Designing a minibinder against bacterial lactoylglutathione lyase

A methionine in one of the loops of bacterial lactoylglutathione lyase offers a binder a long, flexible, nonpolar side chain to pack against. Around it lie a leucine, a phenylalanine, several charged residues and a second loop rich in proline. The binder examined here has 93 residues and faces this site mainly with its second and third helices. All structures and binding outcomes below come from computation, with none measured at the bench.

Target sequence: MEAPYLEHLNITVLDVDAAVRFLQTAMPQLEVRGGGTGEKCRRWVHVGTDHTYLAIEDRGAEGPGPHQPYIHPGMNHIGFVVDDLDGVAERLRSSGYREGMNALDHPHRKRIYFFDDDDNEYEFIEYLSTKPSDRNDYQL

Starting binder sequence: SEERRRLEEFLAFARRVLPLLKAYAESVRDDPRNQKISYQYIYPLDYYLPELEAGIRKGRLAYARQAAEYGLKTLRALLEHIPEAEARRRAAQ

Computed backbone of the complex, before any changes:
Amino acid sequence: MEAPYLEHLNITVLDVDAAVRFLQTAMPQLEVRGGGTGEKCRRWVHVGTDHTYLAIEDRGAEGPGPHQPYIHPGMNHIGFVVDDLDGVAERLRSSGYREGMNALDHPHRKRIYFFDDDDNEYEFIEYLSTKPSDRNDYQL
Amino acid sequence: SEERRRLEEFLAFARRVLPLLKAYAESVRDDPRNQKISYQYIYPLDYYLPELEAGIRKGRLAYARQAAEYGLKTLRALLEHIPEAEARRRAAQ
Repeated sequence: MEAPYLEHLNITVLDVDAAVRFLQTAMPQLEVRGGGTGEKCRRWVHVGTDHTYLAIEDRGAEGPGPHQPYIHPGMNHIGFVVDDLDGVAERLRSSGYREGMNALDHPHRKRIYFFDDDDNEYEFIEYLSTKPSDRNDYQL
Repeated sequence: SEERRRLEEFLAFARRVLPLLKAYAESVRDDPRNQKISYQYIYPLDYYLPELEAGIRKGRLAYARQAAEYGLKTLRALLEHIPEAEARRRAAQ
């Protein structure tokens, strides 16, 4: 993986353990790389791989903030490429997580959307072609 | 074709109704009990309807049908949700 690349996102959640549980249910290969407490943060963890991760923080919030995805400026969803989308879907559904919108068929990829317990939306993508140009064919 | 005409009729209908549903979503945006309307219902409709139009225009009727089916499912779910959300707001007064 050559620089530049997206190394991490930093998000605030209501319950760090619940957020980690969602991510590891979807993607069991993700590991908690570290964690602790901080000056402005009751608890934090890094969960991911050796190269990329989510930084997840509990800052003492008591409920959801006013940000509405797709309405207010800010983050809408987080995307992960996975090798076995059907396995991701099965694990998330059998664990009772809420599924998002249905993606339209695409010749070179499959996608699903799920929400964690904080209503953060995750997109999971499996590419059906090994050609990089097929990942996002903007000419379709 | 009969299918193309039915898809065009649904697109026209949904485009007339969607602005009203967006206005409703805006009127309740500050209520935390209704904060999900935008991304559970409105955003998927904003995704499906342009794809439906493009499918019709490009003659990709199977793709257009899929967009219409998901769009209709989403629209029905939102229309069913609105009475429930209104009842919850009145009970909280």

Each mutant is compared with the parent, the best design up to that point. Edits are always in the binder, and residues of the enzyme are marked as the target's.

1. The first mutant combines Pro44Asp, Tyr47Lys and Lys58Leu. In helix 2, Pro44 rests on target Met101, Tyr47 covers target Met101 and Leu104, and Lys58 hydrogen-bonds to the backbone of target Leu140. The mutant is predicted to bind far worse, and no reliable pose emerges. Two charges facing a nonpolar patch are a plausible cause, though the edits cannot be separated.

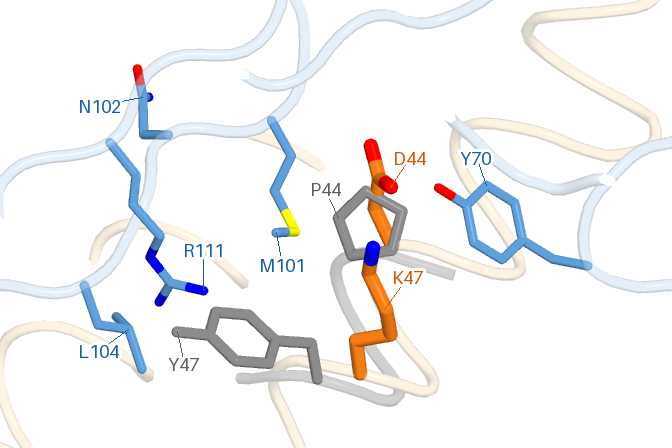
Tyr47Lys and Pro44Asp near target Met101 and Leu104, with old side chains in gray, new ones in orange and target residues in blue. The close-ups each come from a single predicted structure, whose polar contacts are dashed; the text follows the consensus of the predictions, so the two can differ.

2. Arg29Ser, Tyr43Leu and Tyr63Glu come next. The backbone of loop residue Arg29 bonds to target Gln68, Tyr43 lies against target Tyr70 and Met101, and Tyr63 of helix 3 meets target Leu104. The modelled interaction gets much weaker, leaving the binder's placement uncertain. A carboxylate beside the target's leucine may be responsible, but any of the three edits could contribute.

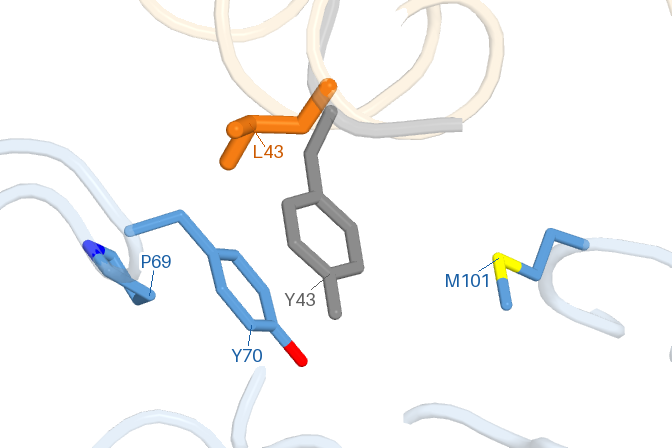
Tyr43Leu, laid onto the parent's pose, with target Pro69, Tyr70 and Met101.

3. Arg29Asn is paired with Arg60Leu and Tyr70Lys. Arg29 makes its backbone bond to target Gln68, Arg60 in a loop grazes target Leu140, and binder Tyr70 in helix 3 lies over target Asn102 and Leu104. This mutant is predicted to bind worse and has no dependable pose. Lysine may be a poor substitute for the broad face of a ring.

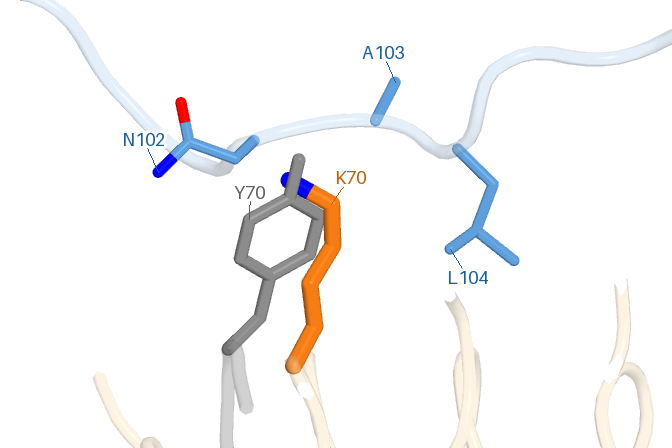
Binder Tyr70Lys beside target Asn102, Ala103 and Leu104.

4. Tyr39Asn is made alone. In helix 2, the tyrosine contacts target Pro69, Tyr70 and Phe115 and hydrogen-bonds to target Asp119. The modelled interaction gets stronger, and this mutant becomes the parent. Asn39 keeps only the contact with target Phe115, while binder Gln40 gains a hydrogen bond to the backbone of target Glu99. The smaller side chain probably lets the helix settle more favorably, despite making fewer contacts itself.

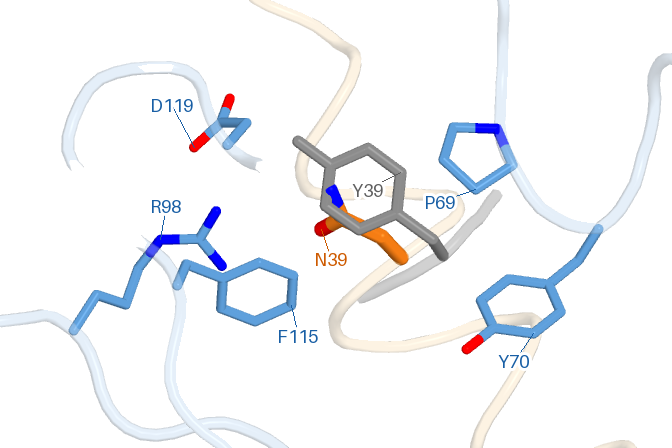
Tyr39Asn among target Pro69, Tyr70, Phe115 and Asp119.

5. Lys22Tyr, Glu51Tyr and Tyr70Phe span all three helices. Lys22 has no persistent partner, Glu51 leans on target Leu104, and binder Tyr70 covers target Asn102 and Leu104. Predicted binding is much worse, with no trustworthy pose. Crowding by a new ring at position 51, or loss of the hydroxyl at 70, might matter, but the contacts do not settle it.

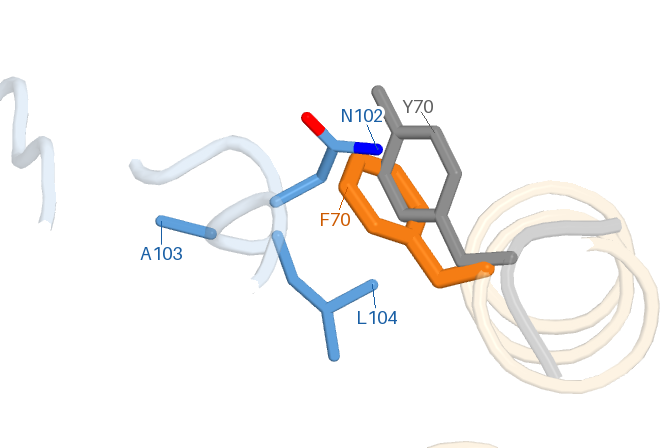
Binder Tyr70Phe, laid onto the parent's pose, with target Asn102, Ala103 and Leu104.

6. Asn39Tyr restores the original residue, alongside Tyr48Asp and Tyr70Leu. Asn39 touches target Phe115, and binder Tyr70 touches target Asn102 and Leu104. Tyr48, in helix 2, lies on target Met101 and Leu104 and bonds to the backbone of target Asn102. The modelled interaction gets far weaker, and the pose is unresolved. Since the starting design docks with Tyr39, removing the two rings likely adds to the cost of the reversion.

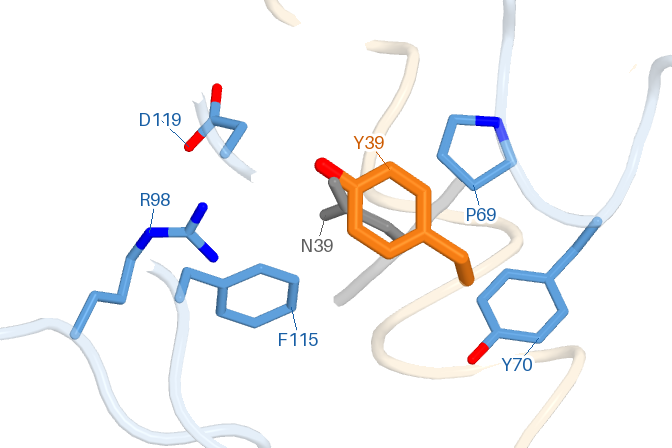
Asn39Tyr with target Pro69, Tyr70, Phe115 and Asp119.

7. Arg29Lys, Gln40Leu and Tyr48Glu are introduced together. Arg29 contacts target Gln68, Gln40 bonds to target Arg98 and the backbone of target Glu99, and Tyr48 spans target Met101, Asn102 and Leu104. The mutant is predicted to bind much worse and cannot be placed with confidence. Leucine cannot form the amide's hydrogen bonds, and glutamate presumably suits the nonpolar patch poorly.

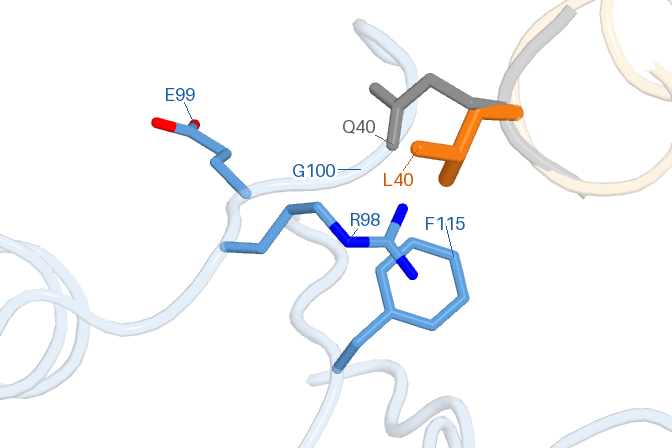
Gln40Leu, laid onto the parent's pose, near target Arg98, Glu99 and Phe115.

8. Ser38Gly, Asn39Ser and Tyr48Asn shorten three side chains of helix 2. Ser38 brushes target Gln68 and Ile71, Asn39 meets target Phe115, and Tyr48 lies along the target's Met101 loop. The modelled interaction weakens sharply, without a settled pose. Tyr48 has now been removed in three poorly ranked mutants, suggesting that its ring matters, although glycine may also destabilize the helix.

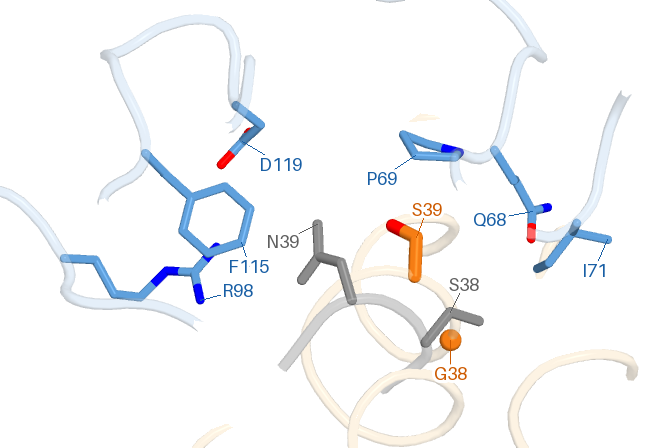
Asn39Ser and Ser38Gly near target Gln68, Ile71 and Phe115.

9. Pro32Tyr and Asn34Leu, early in helix 2, accompany Ala77Arg in helix 3. Pro32 touches target Pro64, while the other two have no lasting target contact. The mutant is predicted to bind better, and all three edits are carried forward. Tyr32 extends over target Pro64, Gly65 and Pro66, Arg77 bonds to the backbone of target Gly100, and Leu34 stays out of contact. The pose shifts: binder Arg33 forms a salt bridge with target Asp119 and binder Gln35 bonds to target Gln68, while contacts including that of Asn39 with target Phe115 lapse. Aromatic rings pack well on prolines, and a long basic side chain can reach a backbone carbonyl, so either may help.

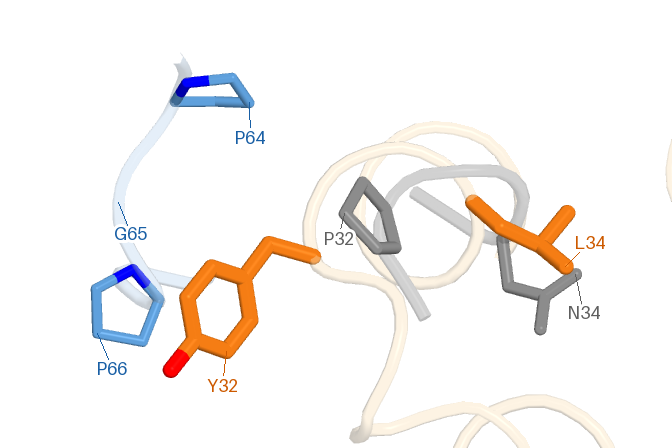
Pro32Tyr and Asn34Leu beside target Pro64, Gly65 and Pro66.

10. Tyr43Leu returns, now with Lys73Glu and Arg77Lys in helix 3. Tyr43 rests on target Tyr70, Lys73 skims target Asn102, and Arg77 bonds to the backbone of target Gly100. The modelled interaction gets stronger, making this the new parent. Leu43 packs against target Ile71, while Glu73 and Lys77 keep their predecessors' contacts. Binder Tyr41 gains target Phe115, and Tyr48 leaves target Leu104. Leucine may fit the shifted pose more comfortably, and its poor showing in mutant 2 could reflect different companions or the earlier pose.

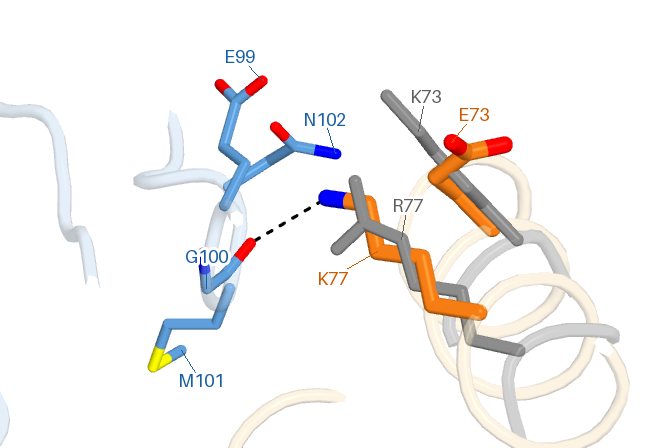
Arg77Lys and Lys73Glu near target Gly100, Met101 and Asn102.

11. Tyr32Trp, Ile37Leu and Leu43Tyr all lie in helix 2. Tyr32 covers target Gly65 and Pro66, with its backbone bonded to target Gln68; Ile37 meets target Arg98, and Leu43 meets target Ile71. This combination is predicted to bind far worse. Trp32 still covers the proline loop, Leu37 hardly reaches target Arg98, and Tyr43 returns to target Tyr70. Binder Tyr41 loses its hold on target Arg98, Glu99 and Phe115, so the changes in bulk and shape may unseat a neighbor.

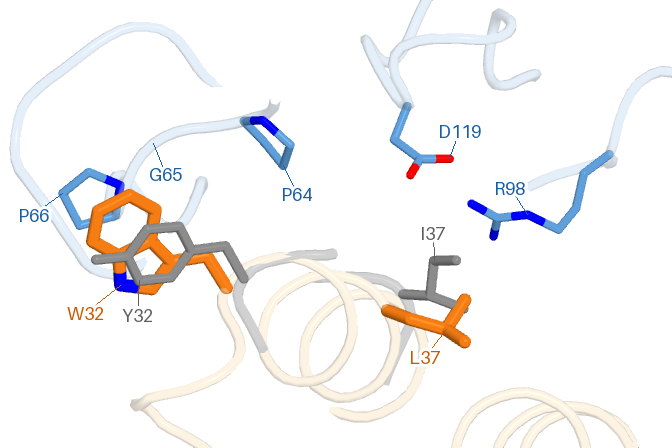
Tyr32Trp and Ile37Leu with target Pro64, Gly65, Pro66 and Arg98.

12. Two reversions, Tyr32Pro and Asn39Tyr, are joined by Pro44Gly. Tyr32 lies on the target's proline loop, Asn39 now bonds to target Gln68, and Pro44 touches target Met101. The modelled interaction becomes much weaker. Pro32 only grazes the loop, Tyr39 packs on target Gln68 and Ile71, and Gly44 loses contact. Hydrogen bonds from binder Gln40 and Tyr41 also disappear. Reduced packing at two places and renewed bulk between them probably disturb the helix's fit.

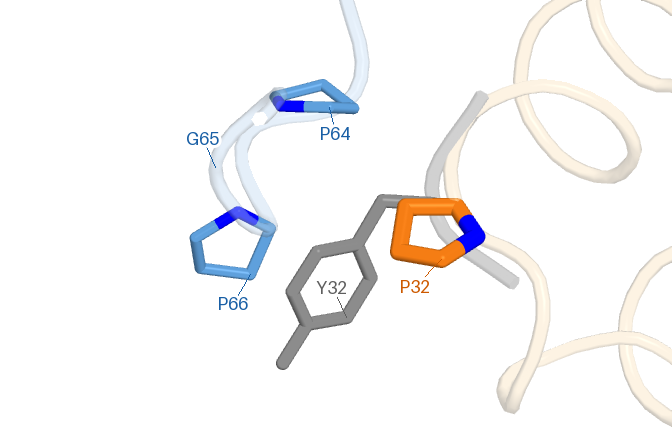
Tyr32Pro beside target Pro64, Gly65 and Pro66.

13. This mutant carries Tyr41Phe, Leu43Arg and Tyr70Glu. Tyr41 bonds to target Arg98 and the backbone of target Glu99 while resting on target Phe115. Leu43 touches target Ile71, and binder Tyr70 spans target Asn102 to Leu104. It is predicted to bind much worse. The pose moves, Phe41 has no stable contact, and binder Tyr32 leaves the proline loop. Arg43 bonds to target Tyr70 and Glu70 to target Asn102, but these new bonds apparently cannot offset the lost hydroxyl and aromatic packing.

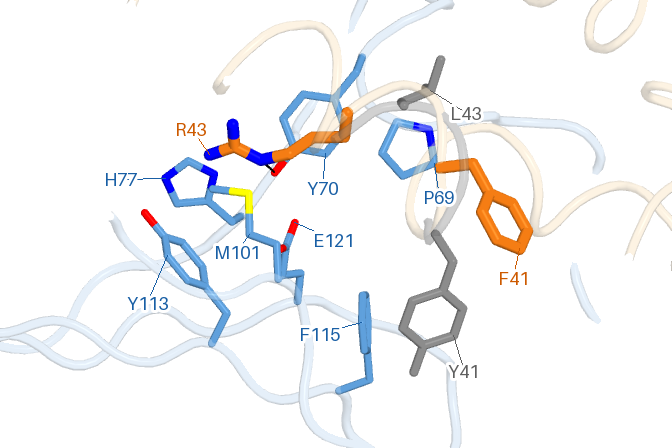
Leu43Arg and Tyr41Phe with target Tyr70, Met101 and Phe115.

14. Tyr32Phe is combined with Gln40Gly and His81Glu. Tyr32 covers target Gly65 and Pro66, and His81 in helix 3 leans on target Arg98. Gln40 touches target Phe115 and bonds to target Arg98 and the backbone of target Asp119. The modelled interaction gets far weaker. Phe32 makes only glancing contact, and neither Gly40 nor Glu81 holds a partner. The salt bridge to target Asp119 passes from binder Arg33 to Lys36. Losing the well-connected glutamine is a likely contributor.

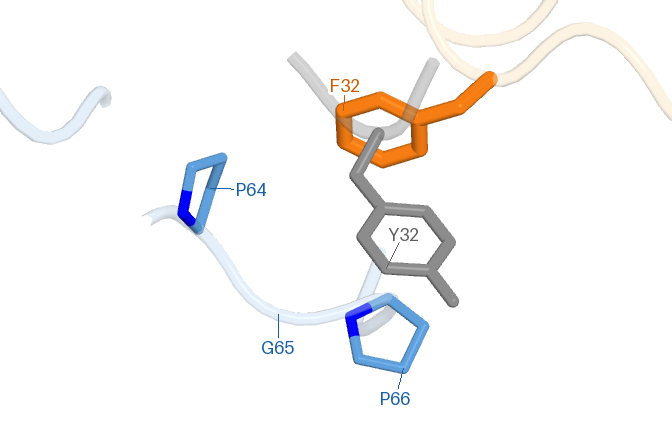
Tyr32Phe next to target Pro64, Gly65 and Pro66.

15. Lys36Gln is a single edit in helix 2. The lysine packs against target Pro69 and Asp119, bonds to the latter's backbone, and uses its own backbone to bond to target Gln68. The mutant is predicted to bind far worse. Gln36 retains both hydrogen bonds and the proline contact, but stops packing on target Asp119. Binder Ile37 and Tyr41 lose their packing on target Arg98 and Phe115, respectively. Lysine's length and positive charge seem to matter beside the acidic target Asp118 and Asp119.

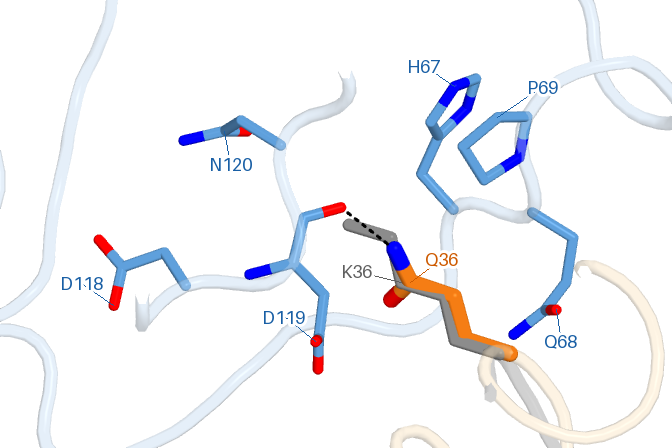
Lys36Gln among target Gln68, Pro69, Asp118 and Asp119.

16. Tyr32Ile, Lys36His and Gln66Val are made together. Tyr32 lies on the target's proline loop, Lys36 reaches target Asp119, and Gln66 in helix 3 touches target Leu104 and bonds to both side chain and backbone of target Asp105. The modelled interaction is much weaker, and no credible pose remains. Histidine, shorter and mostly neutral, may share glutamine's shortcomings at position 36, while valine cannot make the bonds of Gln66.

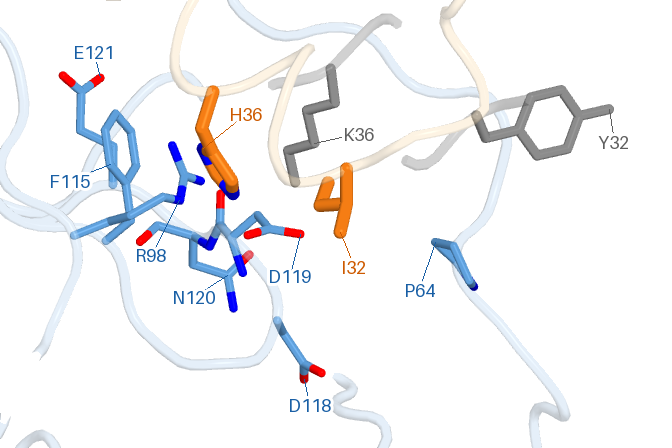
Lys36His and Tyr32Ile, laid onto the parent's pose, with target Pro64, Asp118 and Asp119.

The best design overall is mutant 10, which has a confidently modelled interface and is predicted to bind far better than the start. Its net edits are Pro32Tyr, Asn34Leu, Tyr39Asn, Tyr43Leu, Lys73Glu and Ala77Lys.

Final binder sequence: SEERRRLEEFLAFARRVLPLLKAYAESVRDDYRLQKISNQYILPLDYYLPELEAGIRKGRLAYARQAAEYGLETLRKLLEHIPEAEARRRAAQ

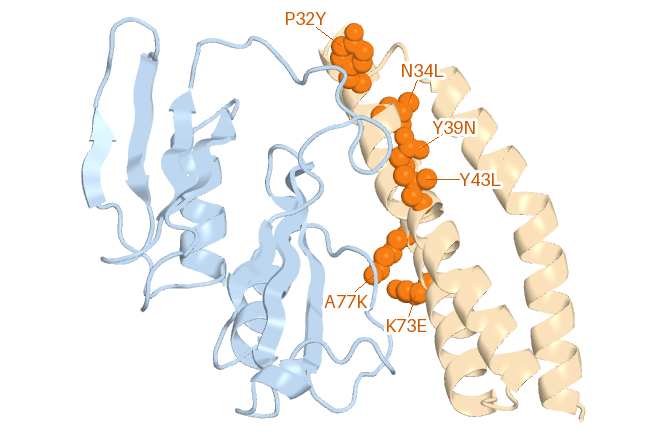
The final complex, with the target in pale blue, the binder in pale orange and side chains that differ from the start as orange spheres.

The predictions favor a binder that covers target Met101 and Leu104 with uncharged rings, here Pro44, Tyr47, Tyr48, Tyr63 and Tyr70, and lays Tyr32 on the target's proline loop. They favor polar groups with enough reach: binder Gln40 and Tyr41 toward target Arg98 and Phe115, Gln66 toward target Asp105, and lysine or arginine at 77 toward the backbone of target Gly100. Target Asp119 is best met by basic residues, Arg33 and Lys36, and the modest Asn39 and Leu43 suit target Gln68 and Ile71.

The predictions disfavor tyrosine at 39, a shorter, neutral residue at 36, charges in place of the rings, and glycine on the binding face. Only the preferences at 36 and 39 rest on single edits; the others are inferred from contacts and from edits made in combination.